# Mutating a nanobody against a Pseudanabaena DUF7734 protein

One leucine, just past the end of a strand, is surrounded by residues from all three CDR loops of the starting nanobody. It belongs to the target, a DUF7734 domain-containing protein from an unclassified Pseudanabaena.

Target sequence: MVRGICQRLEEYSIKYPQEVLFVRLEADGHFDEVAIFKGFSSSLMHPTAFDPDMPVIPDDAKILEVDRAKAPYNPKVPEYIERNITWAQFKKKMAKAGIKI

Starting nanobody: QVQLVESGGGLVQPGGSLRLSCAASRSIDDFLSSGWYRQAPGKERESVASHTRSGRTYYADSVKGRFTISRDNAKNTVYLQMNSLKPEDTAVYYCTTVDFDDIKRSWGQGTQVTVSS

Computed backbone of the complex, before any changes:
């Protein structure tokens, strides 16, 4: 079974509900940041129409960086577990957590 | 649940200006993102401008240099200043936010902007 980038990140967030992920990416020539929490994703820069068949992060997106923050995320007093980790580093975390890469 | 109320739309001539306002029912410091989205008849919806939790601002290429997003925290209001308006800017403009605690997106009802001679 082949899973897209967005589905794998959402799976991680279900396994680790104490974390909020912030994923910075490039897709279709534009930059975006996506928040992921408890299996849900929201684009922070490019709101799209609700479409349950379309992932918030396209499968061909280039993941630039990932932040892991403690949930619930408080913008006034943010608590980060790790910041600015690479996609390669985060894929290793997903693999160690049993999420197919 | 966050309520968002847009205002400031209307009919304006090409080259004119409008300022859209979006009054939020809670502190705008509680948003991971706030921004503006538009949809013209028969066209796909597009993001216009957004401001994120880290202070970053995004603008669509079609509006760069003409539109400015801003915030007034005391009034819990997000603004879109639209200058040098063109007929292709005609659309319904929606305010949208992402809440910090559940990352759910909220939408306003929209305000019509029409740029016509």
């Amino acid at each position: 079974m082949v899973r897209g980038i967005c589905q794998r990140l959402e799976e991680y967030s279900i396994k680790y509900p104490q974390e909020v992920l912030f994923v910075r990416l490039e897709a279709d020539g534009h930059f975006d940041e996506v928040a992921i929490f408890k299996g849900f994703s929201s684009s922070l820069m490019h709101p799209t129409a609700f479409d349950p068949d379309m992932p918030v992060i396209p499968d061909d997106a280039k993941i630039l960086e990932v932040d892991r923050a403690k949930a619930p995320y408080n913008p006034k007093v943010p608590e980060y577990i790790e910041r600015n980790i690479t996609w390669a580093q985060f894929k290793k975390k997903m693999a160690k957590a049993g999420i197919k890469i | 649940q966050v309520q968002l109320v847009e205002s400031g739309g209307g009919l304006v001539q090409p080259g004119g200006s409008l300022r859209l306002s979006c009054a939020a029912s809670r502190s705008i410091d509680d948003f991971l993102s706030s921004g503006w989205y538009r949809q013209a008849p028969g066209k796909e919806r597009e993001s216009v401008a957004s401001h994120t939790r880290s202070g970053r601002t995004y603008y669509a290429d079609s509006v760069k240099g003409r539109f400015t997003i801003s915030r007034d925290n005391a009034k819990n209001t997000v603004y879109l200043q639209m200058n040098s308006l063109k007929p292709e800017d005609t659309a319904v403009y929606y305010c949208t936010t992402v809440d910090f605690d559940d990352i759910k997106r909220s939408w306003g009802q929209g305000t019509q902007v029409t740029v016509s001679s």

That leucine is Leu44. Numbering runs sequentially along each chain, with no antibody scheme. Each variant adds mutations to the incumbent, the best binder so far. All structures and changes in binding here come from computation, not measurement.

## D102T

Binder Asp102, in CDR3, only grazes target Phe37. With threonine there, computed binding is about level, and the incumbent stays. Thr102 is just as peripheral, which may explain the indifference.

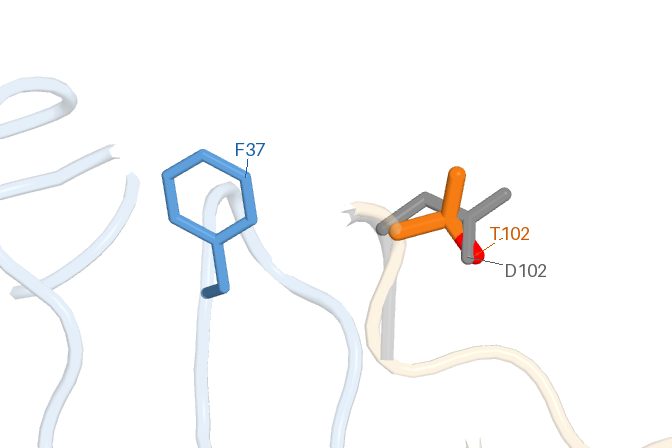
D102T beside target Phe37, with the old side chain gray, the new one orange and target residues blue. Dashes in these pictures mark polar contacts in a single prediction; only those that persist from model to model count as bonds in the text.

## T52I, R53N, I103N and R105V

Binder Thr52 lies against target Leu44 and Met45, and Arg53 forms salt bridges with target Glu33 and Asp67. Ile103 covers the target's strands around Ala35 and Phe37, while Arg105 hydrogen-bonds to the backbone of target Ser43.

The variant is predicted to bind far worse. Asn103 keeps only a backbone hydrogen bond to target Ser42, and both arginines' polar contacts vanish. A polar side chain on a hydrophobic patch is one plausible cost among several.

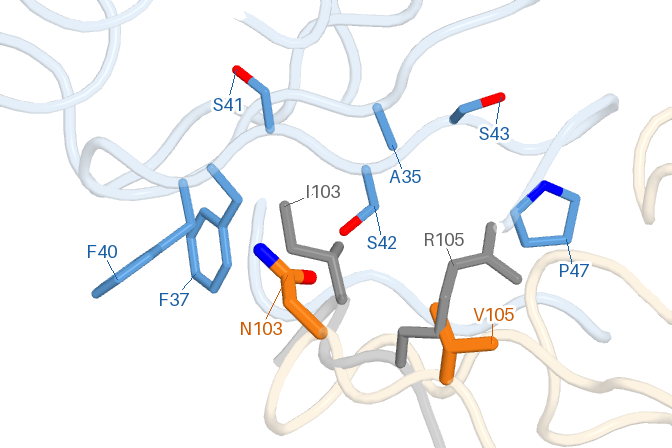
I103N and R105V near target Ala35, Phe37, Ser42, Ser43 and Pro47.

## S54W and R105T

Binder Ser54 hardly reaches target Glu33, while Arg105 engages target Ser43 and Pro47. The pair of mutations is computed to be unfavorable. Trp54 gains target Phe22, Leu44 and Tyr73, but binder Leu32 and Arg53 lose target Phe22, and Thr105 makes little contact. The losses may outweigh the new packing.

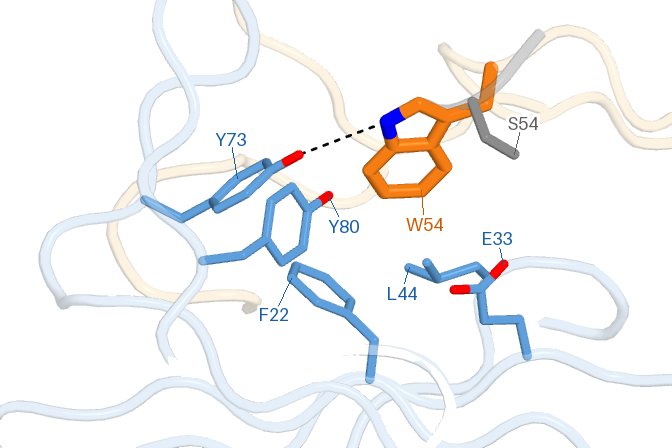
S54W among target Phe22, Glu33, Leu44, Tyr73 and Tyr80.

## I103F

Binder Ile103 spans target Ala35, Ile36, Phe37, Phe40 and Ser41. Phenylalanine there makes a poorer predicted binder. The ring touches target Val20, Ala35 and Phe37, but the backbone bond to target Ser42 disappears, suggesting that the extra bulk unseats the loop.

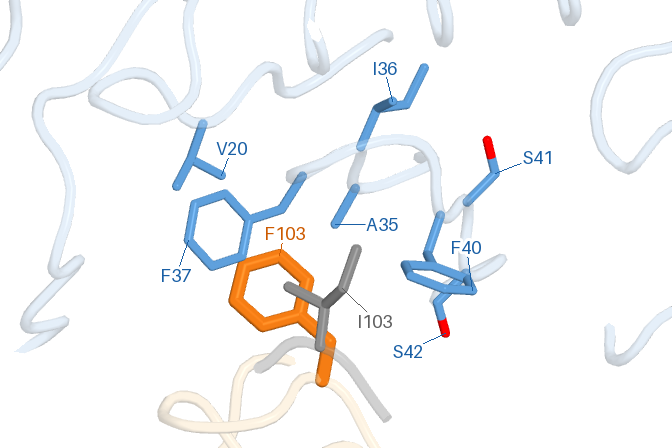
I103F with target Val20, Ala35, Phe37 and Ser42.

## R53F and S54W

Alongside its salt bridges, binder Arg53 contacts target Phe22 and Tyr73 and sits near the positive charges of target Arg24 and Arg83. Its neighbor Ser54 makes little contact.

Computed binding goes up, and this variant becomes the incumbent. Phe53 rests on target Pro75 and Lys76, while Trp54 covers target Phe22, Leu44 and Tyr73. Removing the arginine may relieve repulsion and make room for tryptophan, though neither mutation is tested alone.

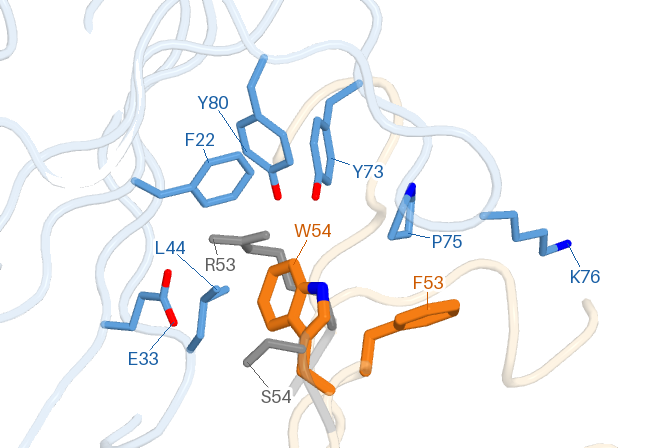
R53F and S54W with target Phe22, Leu44, Tyr73, Pro75 and Lys76.

## D29N, L32I, T52V and F100T

Binder Asp29 skims target Lys76, and Leu32 nestles among target Phe22, Leu44, Tyr73 and Pro75. Thr52 meets target Leu44, and Phe100 lies along target Tyr73, Asn74 and Pro75.

This combination is far inferior by the score. Asn29 and Val52 add contact, but Ile32 loses target Pro75 and Thr100 loses target Asn74. Looser packing on that loop could be responsible.

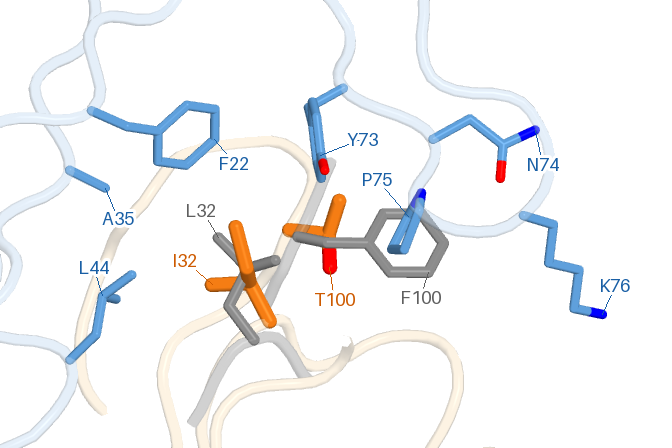
L32I and F100T near target Phe22, Leu44, Tyr73, Asn74 and Pro75.

## Y58Q

Binder Tyr58 leans on target Met45 and hydrogen-bonds to target His46. Predicted binding hardly moves with glutamine, so tyrosine stays. Gln58 bonds to the backbone of target Phe31, perhaps an even trade.

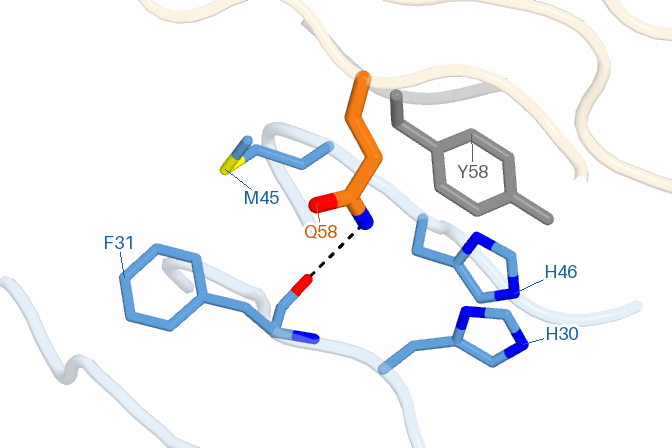
Y58Q with target His30, Phe31, Met45 and His46.

## F100P and R105K

Binder Phe100 covers target Tyr73 through Pro75, and Arg105 reaches target Ser43 and Pro47. Computed binding goes down when both are replaced. Pro100 misses target Asn74, and Lys105 keeps the charge without the hydrogen bond. Either loss, or proline's constrained backbone, could contribute.

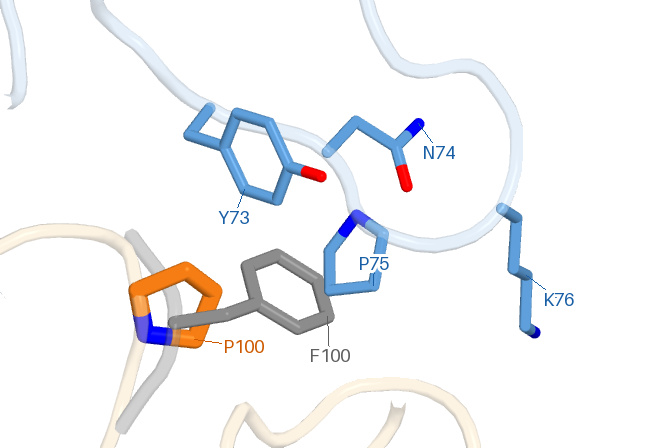
F100P beside target Tyr73, Asn74, Pro75 and Lys76.

## T52P

Binder Thr52 sits against target Leu44. The mutation is computed to be strongly unfavorable. Pro52 only brushes target Leu44 and Met45, a modest contact loss for so large an effect. Proline lacks a backbone NH and restricts rotation, so it may distort CDR2.

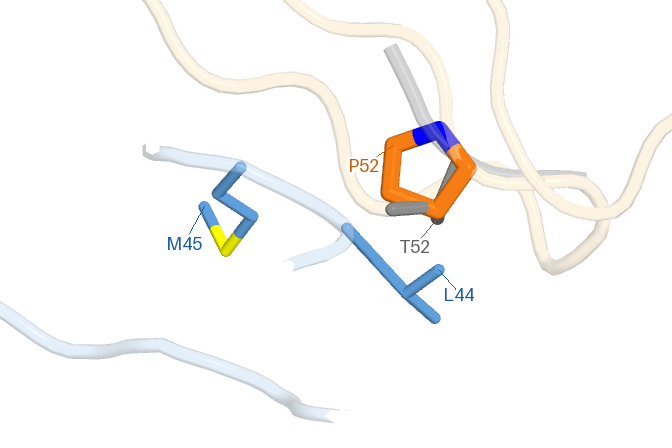
T52P next to target Leu44 and Met45.

## R105T

Binder Arg105 bonds to the backbone of target Ser43 and rests on target Pro47. The threonine variant is predicted to bind better and takes over as incumbent.

Thr105 hydrogen-bonds to target Ser42 through both backbone and side chain. The binder's framework Arg45 also gains target Thr48 and Ala49 and a salt bridge to target Asp51, so the shorter side chain may let the framework approach. The same mutation fared worse when paired with S54W while Arg53 was present, which suggests that context matters.

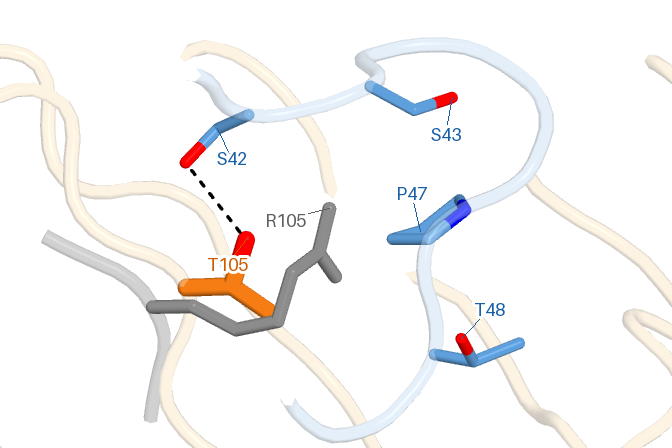
R105T with target Ser42, Ser43, Pro47 and Thr48.

## R56S, F100I, D101A and D102T

Binder Arg56 touches target Met45, Phe100 touches target Asn74 and Pro75, and Asp101 and Asp102 sit at the fringe of target Phe37.

The variant is superior by the score, and all four mutations carry forward. The contacts do not explain why: Ser56 has no stable partner, Ile100 keeps only target Pro75, and Ala101 and Thr102 stay marginal. Shedding negative charge near a hydrophobic patch might help, although D102T alone was neutral earlier.

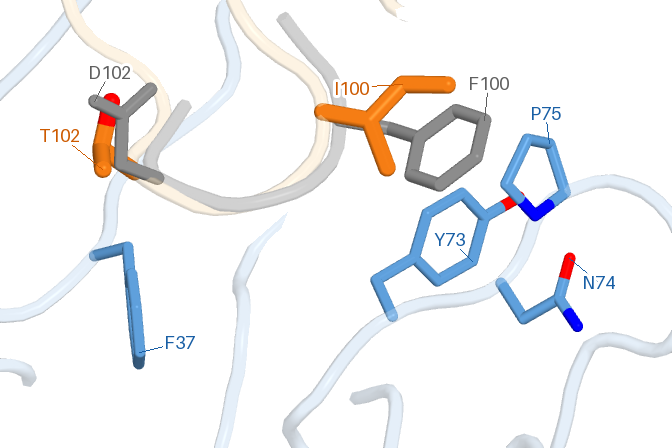
F100I and D102T with target Phe37, Tyr73, Asn74 and Pro75.

## S50L and I103V

Binder Ser50 hydrogen-bonds to the backbone of target Met45, and Ile103 fits against target Val20, Ala35, Ile36 and Phe37. The result is a much poorer predicted binder. Leu50 trades the hydrogen bond for contact with target Met45 and Pro47, while the shorter Val103 loses target Val20 and Ile36. Both changes could be costly.

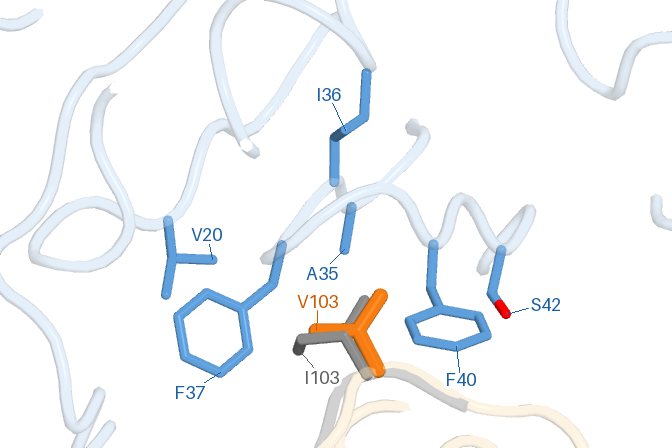
I103V among target Val20, Ala35, Ile36 and Phe37.

## Y58M

Binder Tyr58 now contacts only target Met45. Methionine leaves computed binding about the same and is not adopted. Met58 reaches target Met45 and His46. Together with the glutamine result, this suggests a tolerant position.

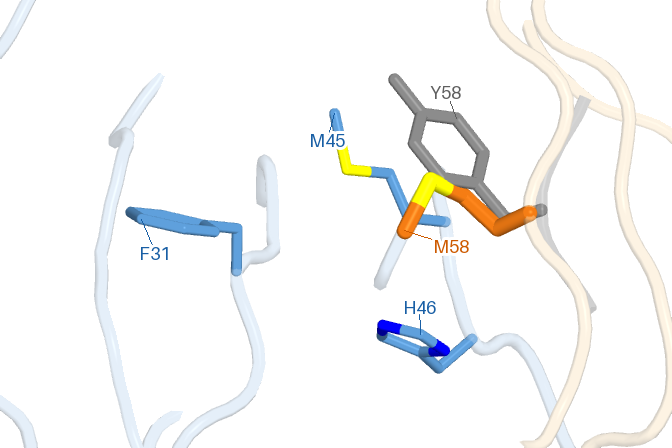
Y58M near target Phe31, Met45 and His46.

## W54R

Binder Trp54 lies across target Leu44, Tyr73 and Pro75. Arginine is roughly equal by the score, so the incumbent holds. Arg54 forms salt bridges with target Glu33 and Asp67, close to target Arg24 and Arg83, as binder Arg53 once did. Charge pairing apparently offsets the lost packing.

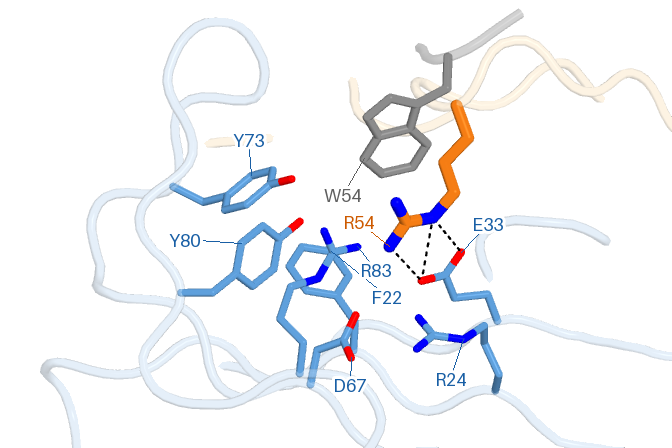
W54R with target Arg24, Glu33, Asp67, Tyr73 and Arg83.

## L32T, S33I, T96V and T105G

Binder Leu32 occupies the target's Phe22 and Tyr73 patch, and Ser33 bonds to the backbone of target Leu44. Thr96 meets target Pro47 and Thr48, while Thr105 holds target Ser42.

Computed binding goes down sharply, and the nanobody shifts position. Thr32 has no lasting contact, Ile33 and Gly105 lose the hydrogen bonds, and Val96 keeps the same partners. Several anchors probably fail together.

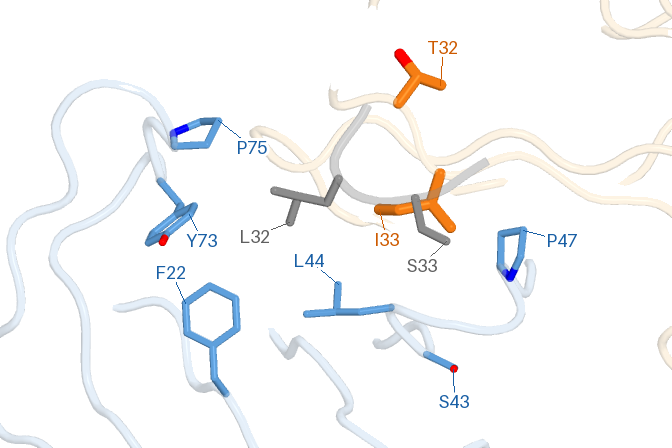
S33I and L32T with target Phe22, Leu44, Pro47, Tyr73 and Pro75.

## V98A and I103M

Binder Val98 contacts target Ser42 and Leu44, and Ile103 covers the nearby strands. The variant is predicted to bind far worse. No reliable bound structure emerges, so contacts cannot explain it. A cavity at 98 or a poorly fitting methionine is possible.

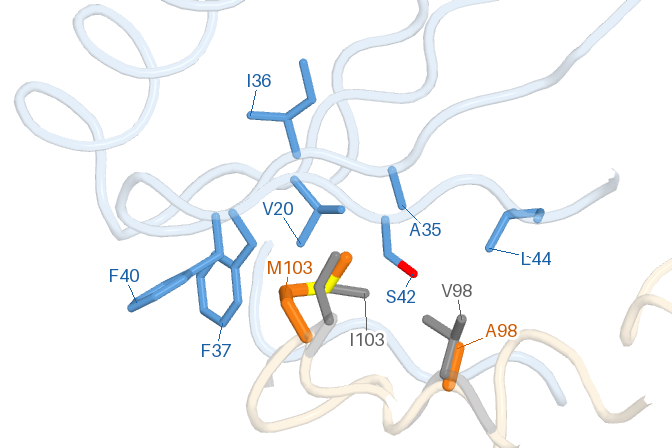
I103M and V98A with target Val20, Ala35, Phe37, Ser42 and Leu44.

## S50Y, T96D, I100V and T105I

Binder Ser50 and Thr105 hydrogen-bond to target Met45 and Ser42, respectively. Thr96 rests on target Pro47 and Thr48, and Ile100 on target Pro75.

The set is computed to be highly unfavorable. Tyr50 and Ile105 make contact without those bonds, Asp96 largely loses its packing, and Val100 adds target Tyr73. Lost hydrogen bonds and a poorly accommodated charge are plausible causes.

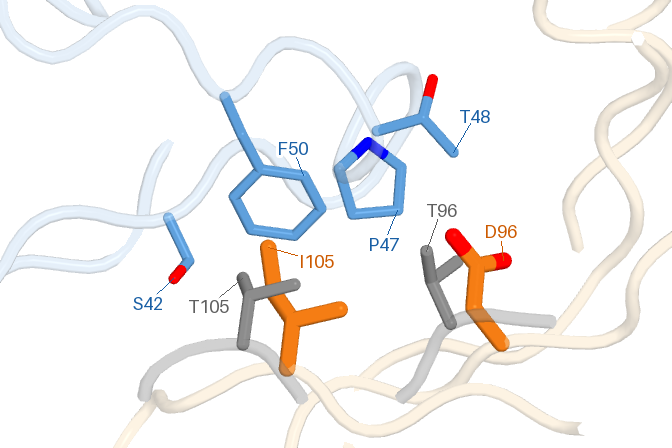
T105I and T96D near target Ser42, Pro47, Thr48 and Phe50.

## R53F, S54W, R56S, F100I, D101A, D102T and R105T together

The last incumbent carries these seven mutations. It is the best design overall and is predicted to bind far better than the start.

Final nanobody: QVQLVESGGGLVQPGGSLRLSCAASRSIDDFLSSGWYRQAPGKERESVASHTFWGSTYYADSVKGRFTISRDNAKNTVYLQMNSLKPEDTAVYYCTTVDIATIKTSWGQGTQVTVSS

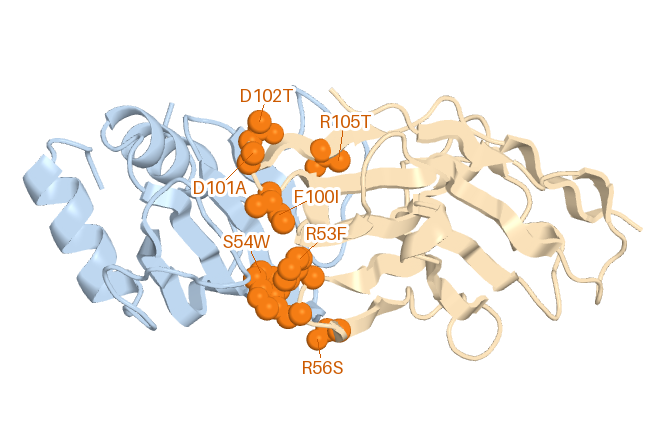
The final complex, with the target pale blue, the binder pale orange and the mutated side chains as orange spheres.

## What this target wants from a binder

The predictions favor hydrophobic coverage of two patches. Binder Ile103 suits the strands at target Val20 and Ala35 through Phe37, and every variant replacing it fares worse, although only phenylalanine is tested alone. Binder Leu32, Phe53, Trp54, Val98 and Ile100 together cover target Phe22, Leu44, Tyr73 and Pro75.

They also favor small hydrogen-bonding residues: binder Ser33 and Ser50 at the backbone of target Leu44 and Met45, and Thr105 at target Ser42. The evidence for the two serines comes only from combined mutations. There is more freedom at binder position 58, at 102, and at 54, where arginine can stand in for tryptophan.

The predictions argue against proline at binder position 52 and phenylalanine at 103. More tentatively, they discourage changing Leu32, shrinking Val98, or trading the small polar anchors for bulky hydrophobic side chains.